Side-chain changes in a minibinder against Plesiomonas RNA 2',3'-cyclic phosphodiesterase

This site on the RNA 2',3'-cyclic phosphodiesterase of Plesiomonas poses a problem of mixed chemistry. Prolines, aromatic rings, positive charges and exposed backbone lie close together, so a binder must cover nonpolar surface without stranding polar groups away from water.

Target sequence: MSSTQRLFFTLTLQPTLARNIVHWRNQTFDVQRPARPTPATQLHLTLAFLGDTRPAQRDSVCRIAERLQNQPFSLTLDNLGHWPKAGIIWLGPRYSPRPLLALASALRAAAVRCGLPQPATPFSPHITLFRRAHHPLILPSQTPGWSVSFSHFSLYCSELTPRGSRYTELQRWSLGAPHAV

Starting binder, 68 residues: MMTLKELNQAMFDLVRRSDKMSKAEYERQKAELKEIAKDDPELSALFDRNARQYAIELAYLAYEDAIH

Predicted structure:
Amino acid sequence: MSSTQRLFFTLTLQPTLARNIVHWRNQTFDVQRPARPTPATQLHLTLAFLGDTRPAQRDSVCRIAERLQNQPFSLTLDNLGHWPKAGIIWLGPRYSPRPLLALASALRAAAVRCGLPQPATPFSPHITLFRRAHHPLILPSQTPGWSVSFSHFSLYCSELTPRGSRYTELQRWSLGAPHAV
Amino acid sequence: MMTLKELNQAMFDLVRRSDKMSKAEYERQKAELKEIAKDDPELSALFDRNARQYAIELAYLAYEDAIH
């Protein structure tokens, strides 16, 4: 088998917003071990998980992503959830704008074209706040409701290191109308 | 009288056991909790929130493990 990378398409957060979310999270949740908080630098909203991706597949999916029609969009991070089997406490939008749904759908279709299987389930946009959170809890009733705008999306590589997961941005694309060339 | 905490705990316990029962049995027990919650707006809202989240979670688990 050829060497592979573990890849995913994602939206990323400006550093100041990520730090504000972490500050609010740390003030709001009393979640203890074995639950692990996501570091501010790793907060992200996955659009499509590609999994173990060969170099030829990566190159093909990036060429498709480069040509997608897409639009910038804003969303409000106002929905808080807990998936106790996965052990995930997450923050996401209550209402997903059509450009977000279209982008995720297009990236998933691109992955399928490149031999990278995608789930049949609906896209569920979220930002993981904690992992390994398998205990029962009742979520806080309120969130700050951050408004955030996105003007690009990225391809990331995930590596497991002795010190934990490392995320590396491989490429990014602007959201918006294509250039006249 | 079932409290919010008790309903939350019952739904948590049910979803954790869901892989050890048939889908029909899971849905039957879930419907029983829905019936208990139906006449209290706060319990009904908690039920609907948890049921939606857990259905999504059960579908999601196969594809998220690799990036975290």

Every structure and outcome here is computed, with no laboratory measurement behind it. Each mutant is made from, and compared with, the current lead, meaning the best design so far.

Binder Arg16, in helix 1, has no steady contact with the target. Does R16M make the binder less sticky?

Prediction: No, it is predicted to be far stickier, and R16M joins the current lead. Met16 rests against target Pro84 and Lys85, and its backbone hydrogen-bonds to Lys85, while binder Ser18 loses its bond to that lysine. An uncharged, flexible chain probably suits the proline ring and lysine stem better than another positive charge.

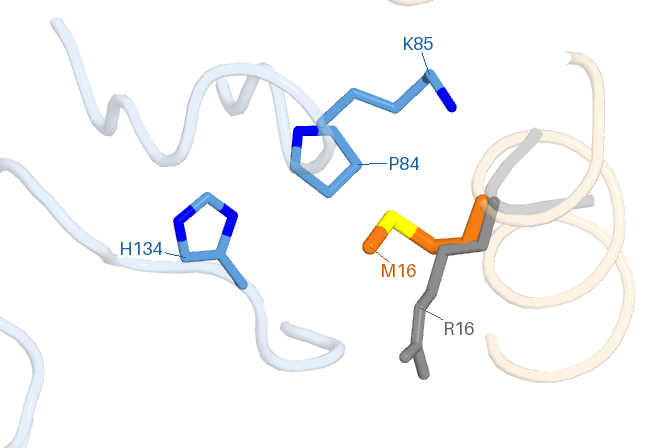
R16M near target Pro84, Lys85 and His134, with the old side chain gray, the new one orange and target residues blue. Only one of the repeated predictions is pictured each time, with dashes for its possible hydrogen bonds; only those that persist from model to model count as bonds in the text.

Binder Lys5, in helix 1, only grazes target Ile138. Is there any binding benefit from K5R?

Prediction: No benefit or harm is predicted, and the current lead stays. Arginine makes the same glancing contact, so this peripheral exchange of positive residues probably matters little.

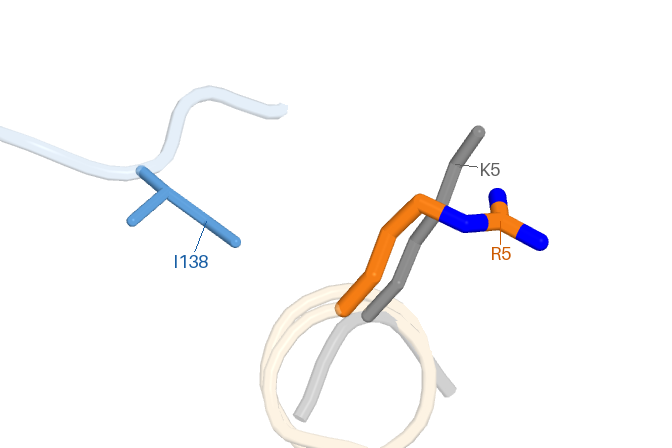
K5R beside target Ile138.

Binder Asn8, in helix 1, hydrogen-bonds to the backbone of target Leu137 and touches Ile138. Would N8S be worth keeping?

Prediction: No, modelled binding declines. Serine retains both contacts, although binder Met16 loses its backbone bond to target Lys85. The shorter side chain may fit less snugly, but the local contacts do not explain the decline.

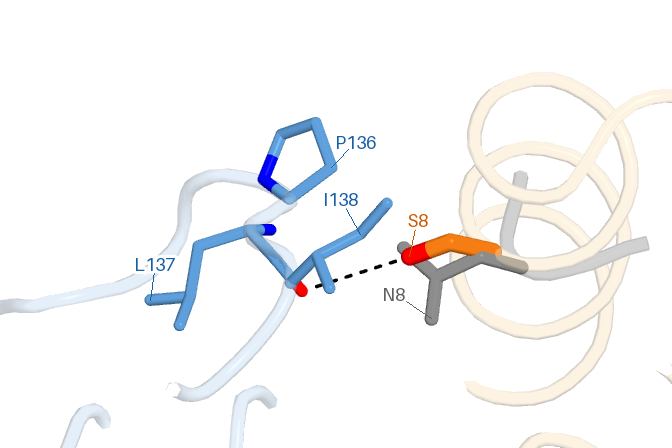
N8S with target Pro136, Leu137 and Ile138.

Binder Val15, in helix 1, brushes target Pro84 and Lys85. In which direction does V15E shift affinity?

Prediction: Downward; affinity is expected to drop. Glu15 bonds to target Lys85 through its backbone, without a salt bridge. Other contacts come and go, and binder Met16 loses its bond to that lysine. The added charge may give up water without finding a partner.

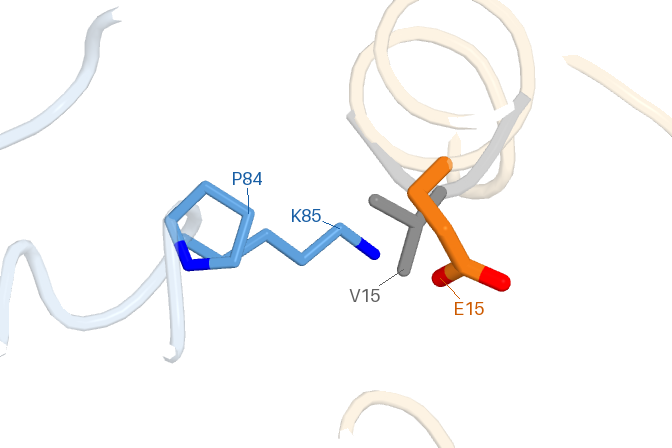
V15E beside target Pro84 and Lys85.

Binder Glu57, in helix 3, lies against target Trp83, Pro84 and Lys85 and hydrogen-bonds to the backbone of Lys85 and Ala86. What is the call on E57I: keep, cut or indifferent?

Prediction: Cut; predicted binding is far worse. Ile57 loses all these loop contacts and touches target Thr121 instead. A short, branched hydrocarbon cannot accept hydrogen bonds and probably follows the loop's shape poorly.

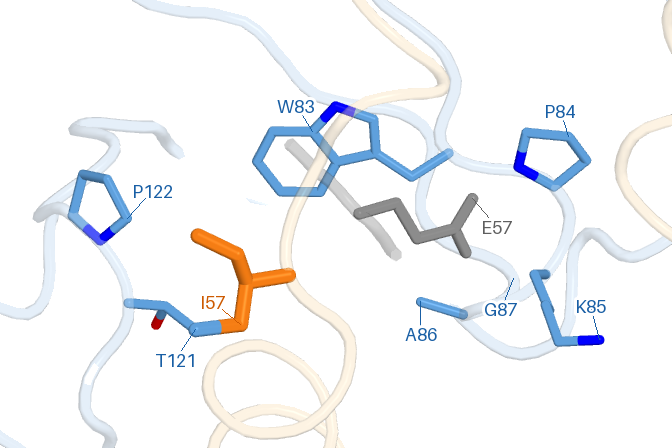
E57I with target Trp83 through Gly87, Thr121 and Pro122.

Binder Phe12, in helix 1, nestles among target Pro84, His134, His135 and Pro136. Is the F12L mutant likely to gain or lose affinity?

Prediction: A large loss is expected. Leucine reaches both prolines but neither histidine, suggesting that a broad, flat ring is needed to span these two target loops fully.

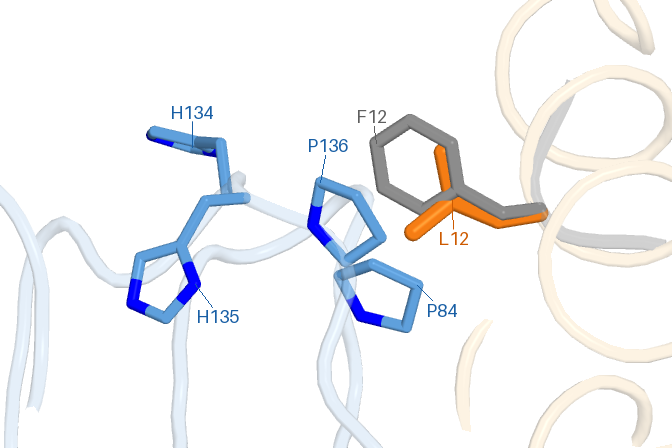
F12L among target Pro84, His134, His135 and Pro136.

In binder helix 3, Ile56 contacts target Trp83, and Tyr60 skims target Thr121. Do I56F and Y60N together make the binder less sticky?

Prediction: No, it is modelled as stickier, and both changes enter the current lead. Phe56 covers target Trp83 and Ser124, while Asn60 settles against Thr121. Binder Tyr63 also moves to Thr121, leaving target Gln118 and Pro119. A wider ring at 56 and a smaller residue at 60 may seat the helix better, but neither change can be credited alone.

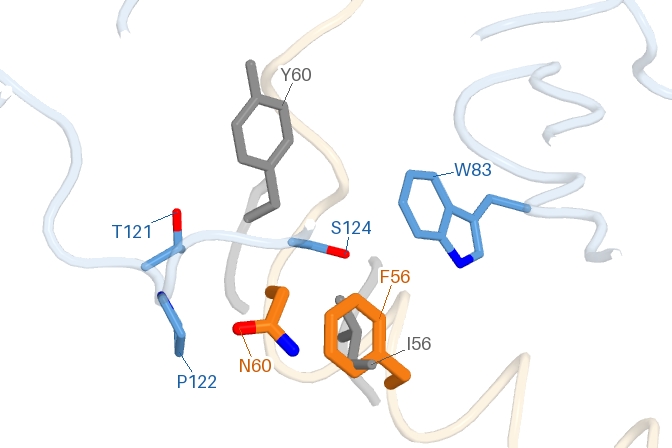
I56F and Y60N with target Trp83, Thr121, Pro122 and Ser124.

Binder Glu57 now touches target Trp83 and Lys85 and still bonds to the backbone of Lys85 and Ala86. Does E57Q bring any binding benefit?

Prediction: None; it is a predicted liability. Glutamine preserves those contacts, though binder Val15 and Leu58 lose theirs with target Lys85. Glutamate's charge may strengthen the hydrogen bonds and complement the nearby lysine.

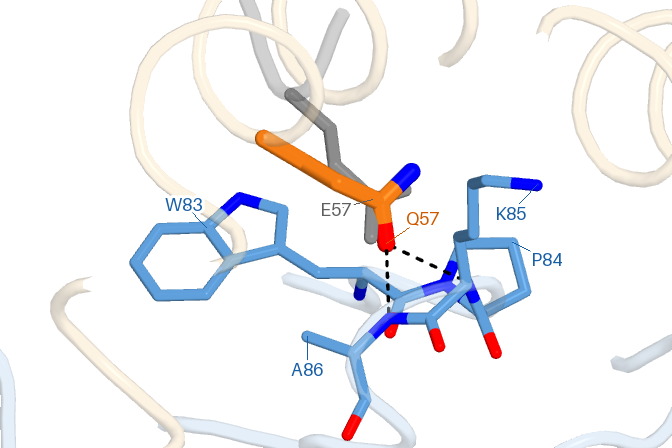
E57Q beside target Trp83, Pro84, Lys85 and Ala86.

With binder Glu57 holding that same target loop, would E57I be worth keeping alongside Phe56 and Asn60?

Prediction: No, computed binding declines steeply. This time isoleucine touches target Trp83, Pro84 and Lys85, but the backbone bonds are again missing, and binder Arg52 approaches the like charge of target Arg94. Contact from this branched side chain appears a poor substitute for glutamate's grip.

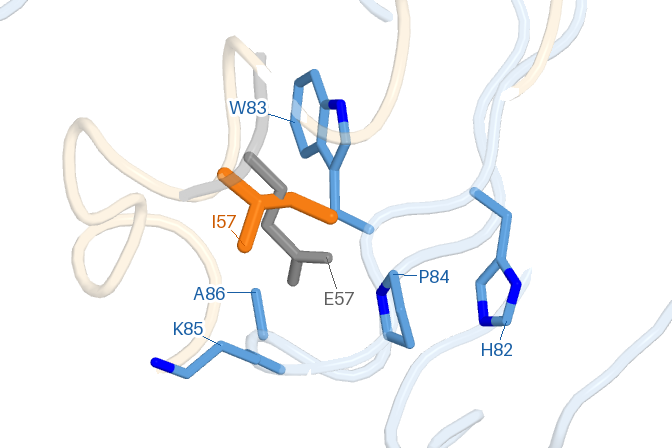
E57I with target His82 through Ala86.

In the current lead, binder Asn8 sits against target Ile138. Which way does N8W move affinity?

Prediction: Sharply downward, as modelled. Tryptophan reaches target Pro136, Leu137 and Ile138, but the binder shifts position. Its Phe12 loses target His134, and its Arg49 loses a bond to the backbone of target Leu80. The bulky ring probably gains local contact at the expense of the overall fit.

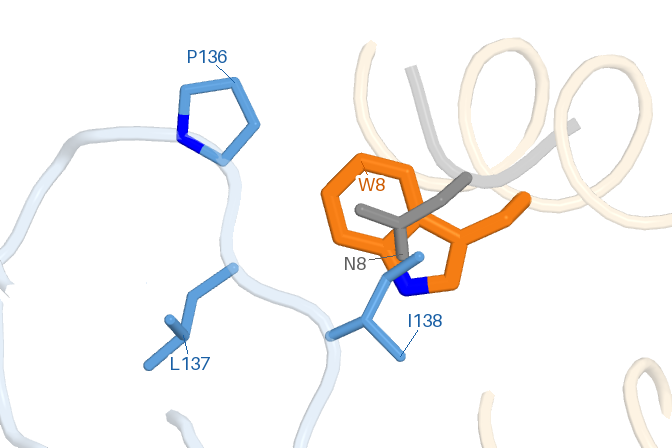
N8W against target Pro136, Leu137 and Ile138.

Binder Glu64, in helix 3, makes no lasting target contact. Is E64L one to keep, cut or treat with indifference?

Prediction: Keep; predicted binding improves, and this mutant becomes the current lead. Leu64 lies against target Trp83 and Ala86, probably burying nonpolar surface that glutamate suits poorly. Binder Asn60 also gains a hydrogen bond to target Thr121, while binder Leu61 and Tyr63 reach target Ala86 and Pro119, respectively.

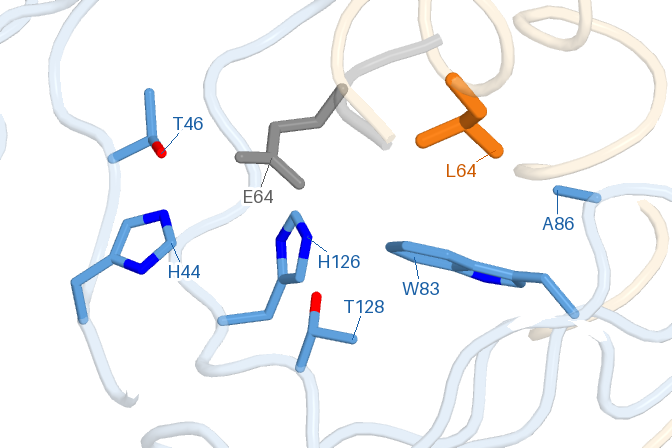
E64L with target residues including Trp83, Ala86, His126 and Thr128.

Binder Phe12 contacts target Pro84 and His134 through Pro136. Binder Gln53, in helix 3, touches target Gly81 and bonds to the backbone of Leu80 and His82. Is a mutant with F12H and Q53F likely to gain or lose affinity?

Prediction: Likely neither; computed affinity holds, and the current lead stays. His12 keeps the Pro84, His135 and Pro136 contacts and bonds to the backbone of target His134. Phe53 trades its predecessor's hydrogen bonds for packing against target Leu80, Gly81 and Trp90. Both changes may be tolerated, or one may offset the other.

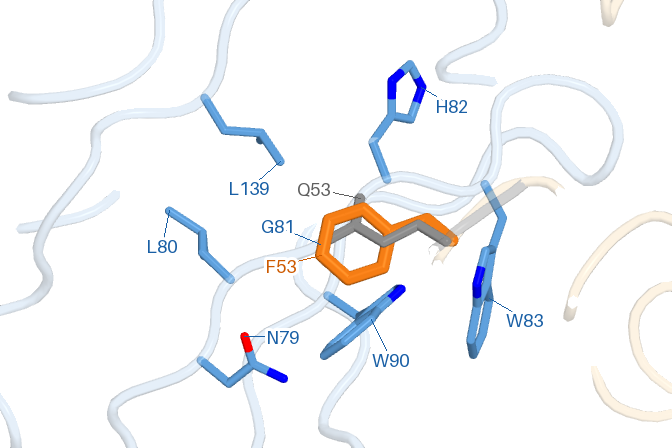
Q53F with target residues including Leu80, Gly81, His82 and Trp90.

Binder Phe56 covers target Trp83 and Ser124, while binder Glu57 grips the target loop from Trp83 to Ala86. Do F56Q and E57M together make the binder less sticky?

Prediction: No, it is predicted to be about equally sticky, and neither change is carried forward. Gln56 touches and hydrogen-bonds to target Trp83 and Ser124. Met57 lies along the loop without bonding to its backbone. Flexible packing at 57 and new bonds at 56 may compensate for that loss, but their effects cannot be separated.

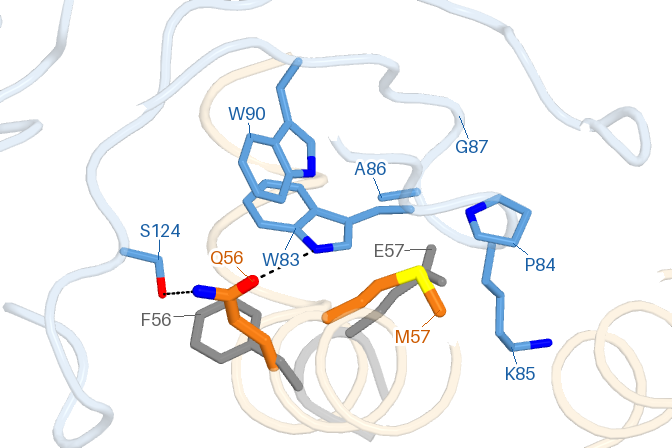
F56Q and E57M with target Trp83 through Gly87, Trp90 and Ser124.

Binder Leu4, in helix 1, scarcely reaches target Ile138, whereas binder Glu57 bonds to the backbone of target Lys85 and Ala86. Is there any binding benefit from L4I with E57W?

Prediction: None; the pair is a large predicted liability. Ile4 remains marginal. Trp57 touches target Trp83, Lys85 and Ala86 without the backbone bonds, and binder Met16 and Ala66 lose hydrogen bonds too. The rigid bulk at 57 is the likelier cause, although neither change is tested alone.

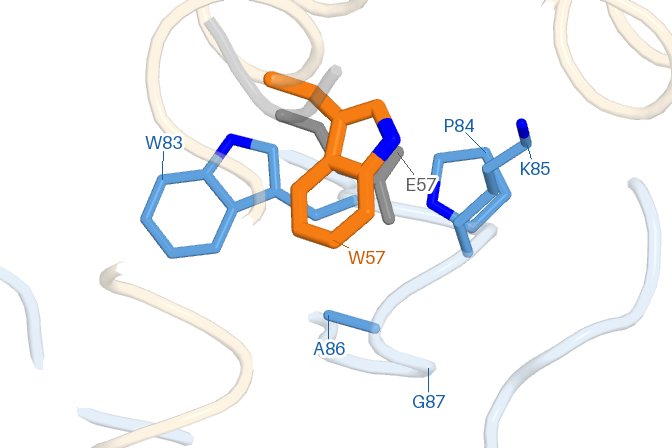
E57W beside target Trp83 through Gly87.

Binder Met16 rests against target Pro84 and Lys85, with a backbone bond to the lysine. Would M16E be worth keeping?

Prediction: No, predicted binding declines. Glu16 keeps the backbone bond but loses the packing. Since both arginine and glutamate trail methionine, nonpolar contact probably matters more here than charge.

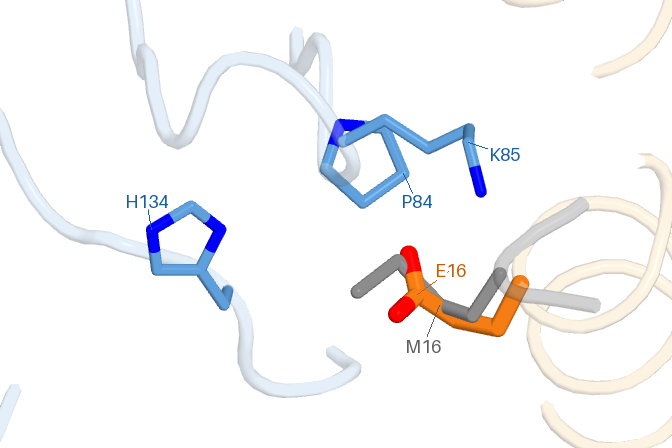
M16E near target Pro84, Lys85 and His134.

The best design overall carries R16M, I56F, Y60N and E64L. It ranks far above the start, and its interface is predicted with confidence.

Final sequence: MMTLKELNQAMFDLVMRSDKMSKAEYERQKAELKEIAKDDPELSALFDRNARQYAFELANLAYLDAIH

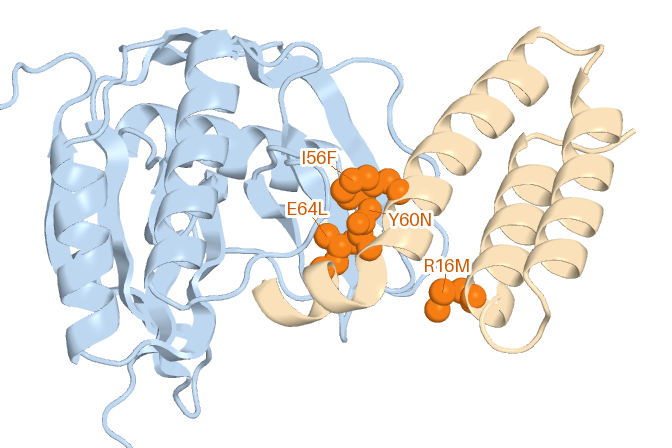
The whole final complex, with the target pale blue, the binder pale orange and side chains that differ from the start as orange spheres.

The predictions favor a binder that encloses the target's Trp83 to Ala86 stretch with two helices. On binder helix 1, they favor a flat ring at 12, a flexible nonpolar chain at 16, and asparagine over serine or tryptophan at 8. On helix 3, they favor glutamate at 57 to bond with the target backbone, leucine at 64 against target Trp83 and Ala86, and phenylalanine at 56 paired with asparagine at 60.

They disfavor leucine at binder position 12, glutamate at 15 and either charge at 16. At 57, isoleucine and glutamine fall short, as does tryptophan paired with L4I, while methionine breaks even in its one test, alongside F56Q. Additional contacts alone do not ensure better predicted binding, especially when the new side chain displaces the binder.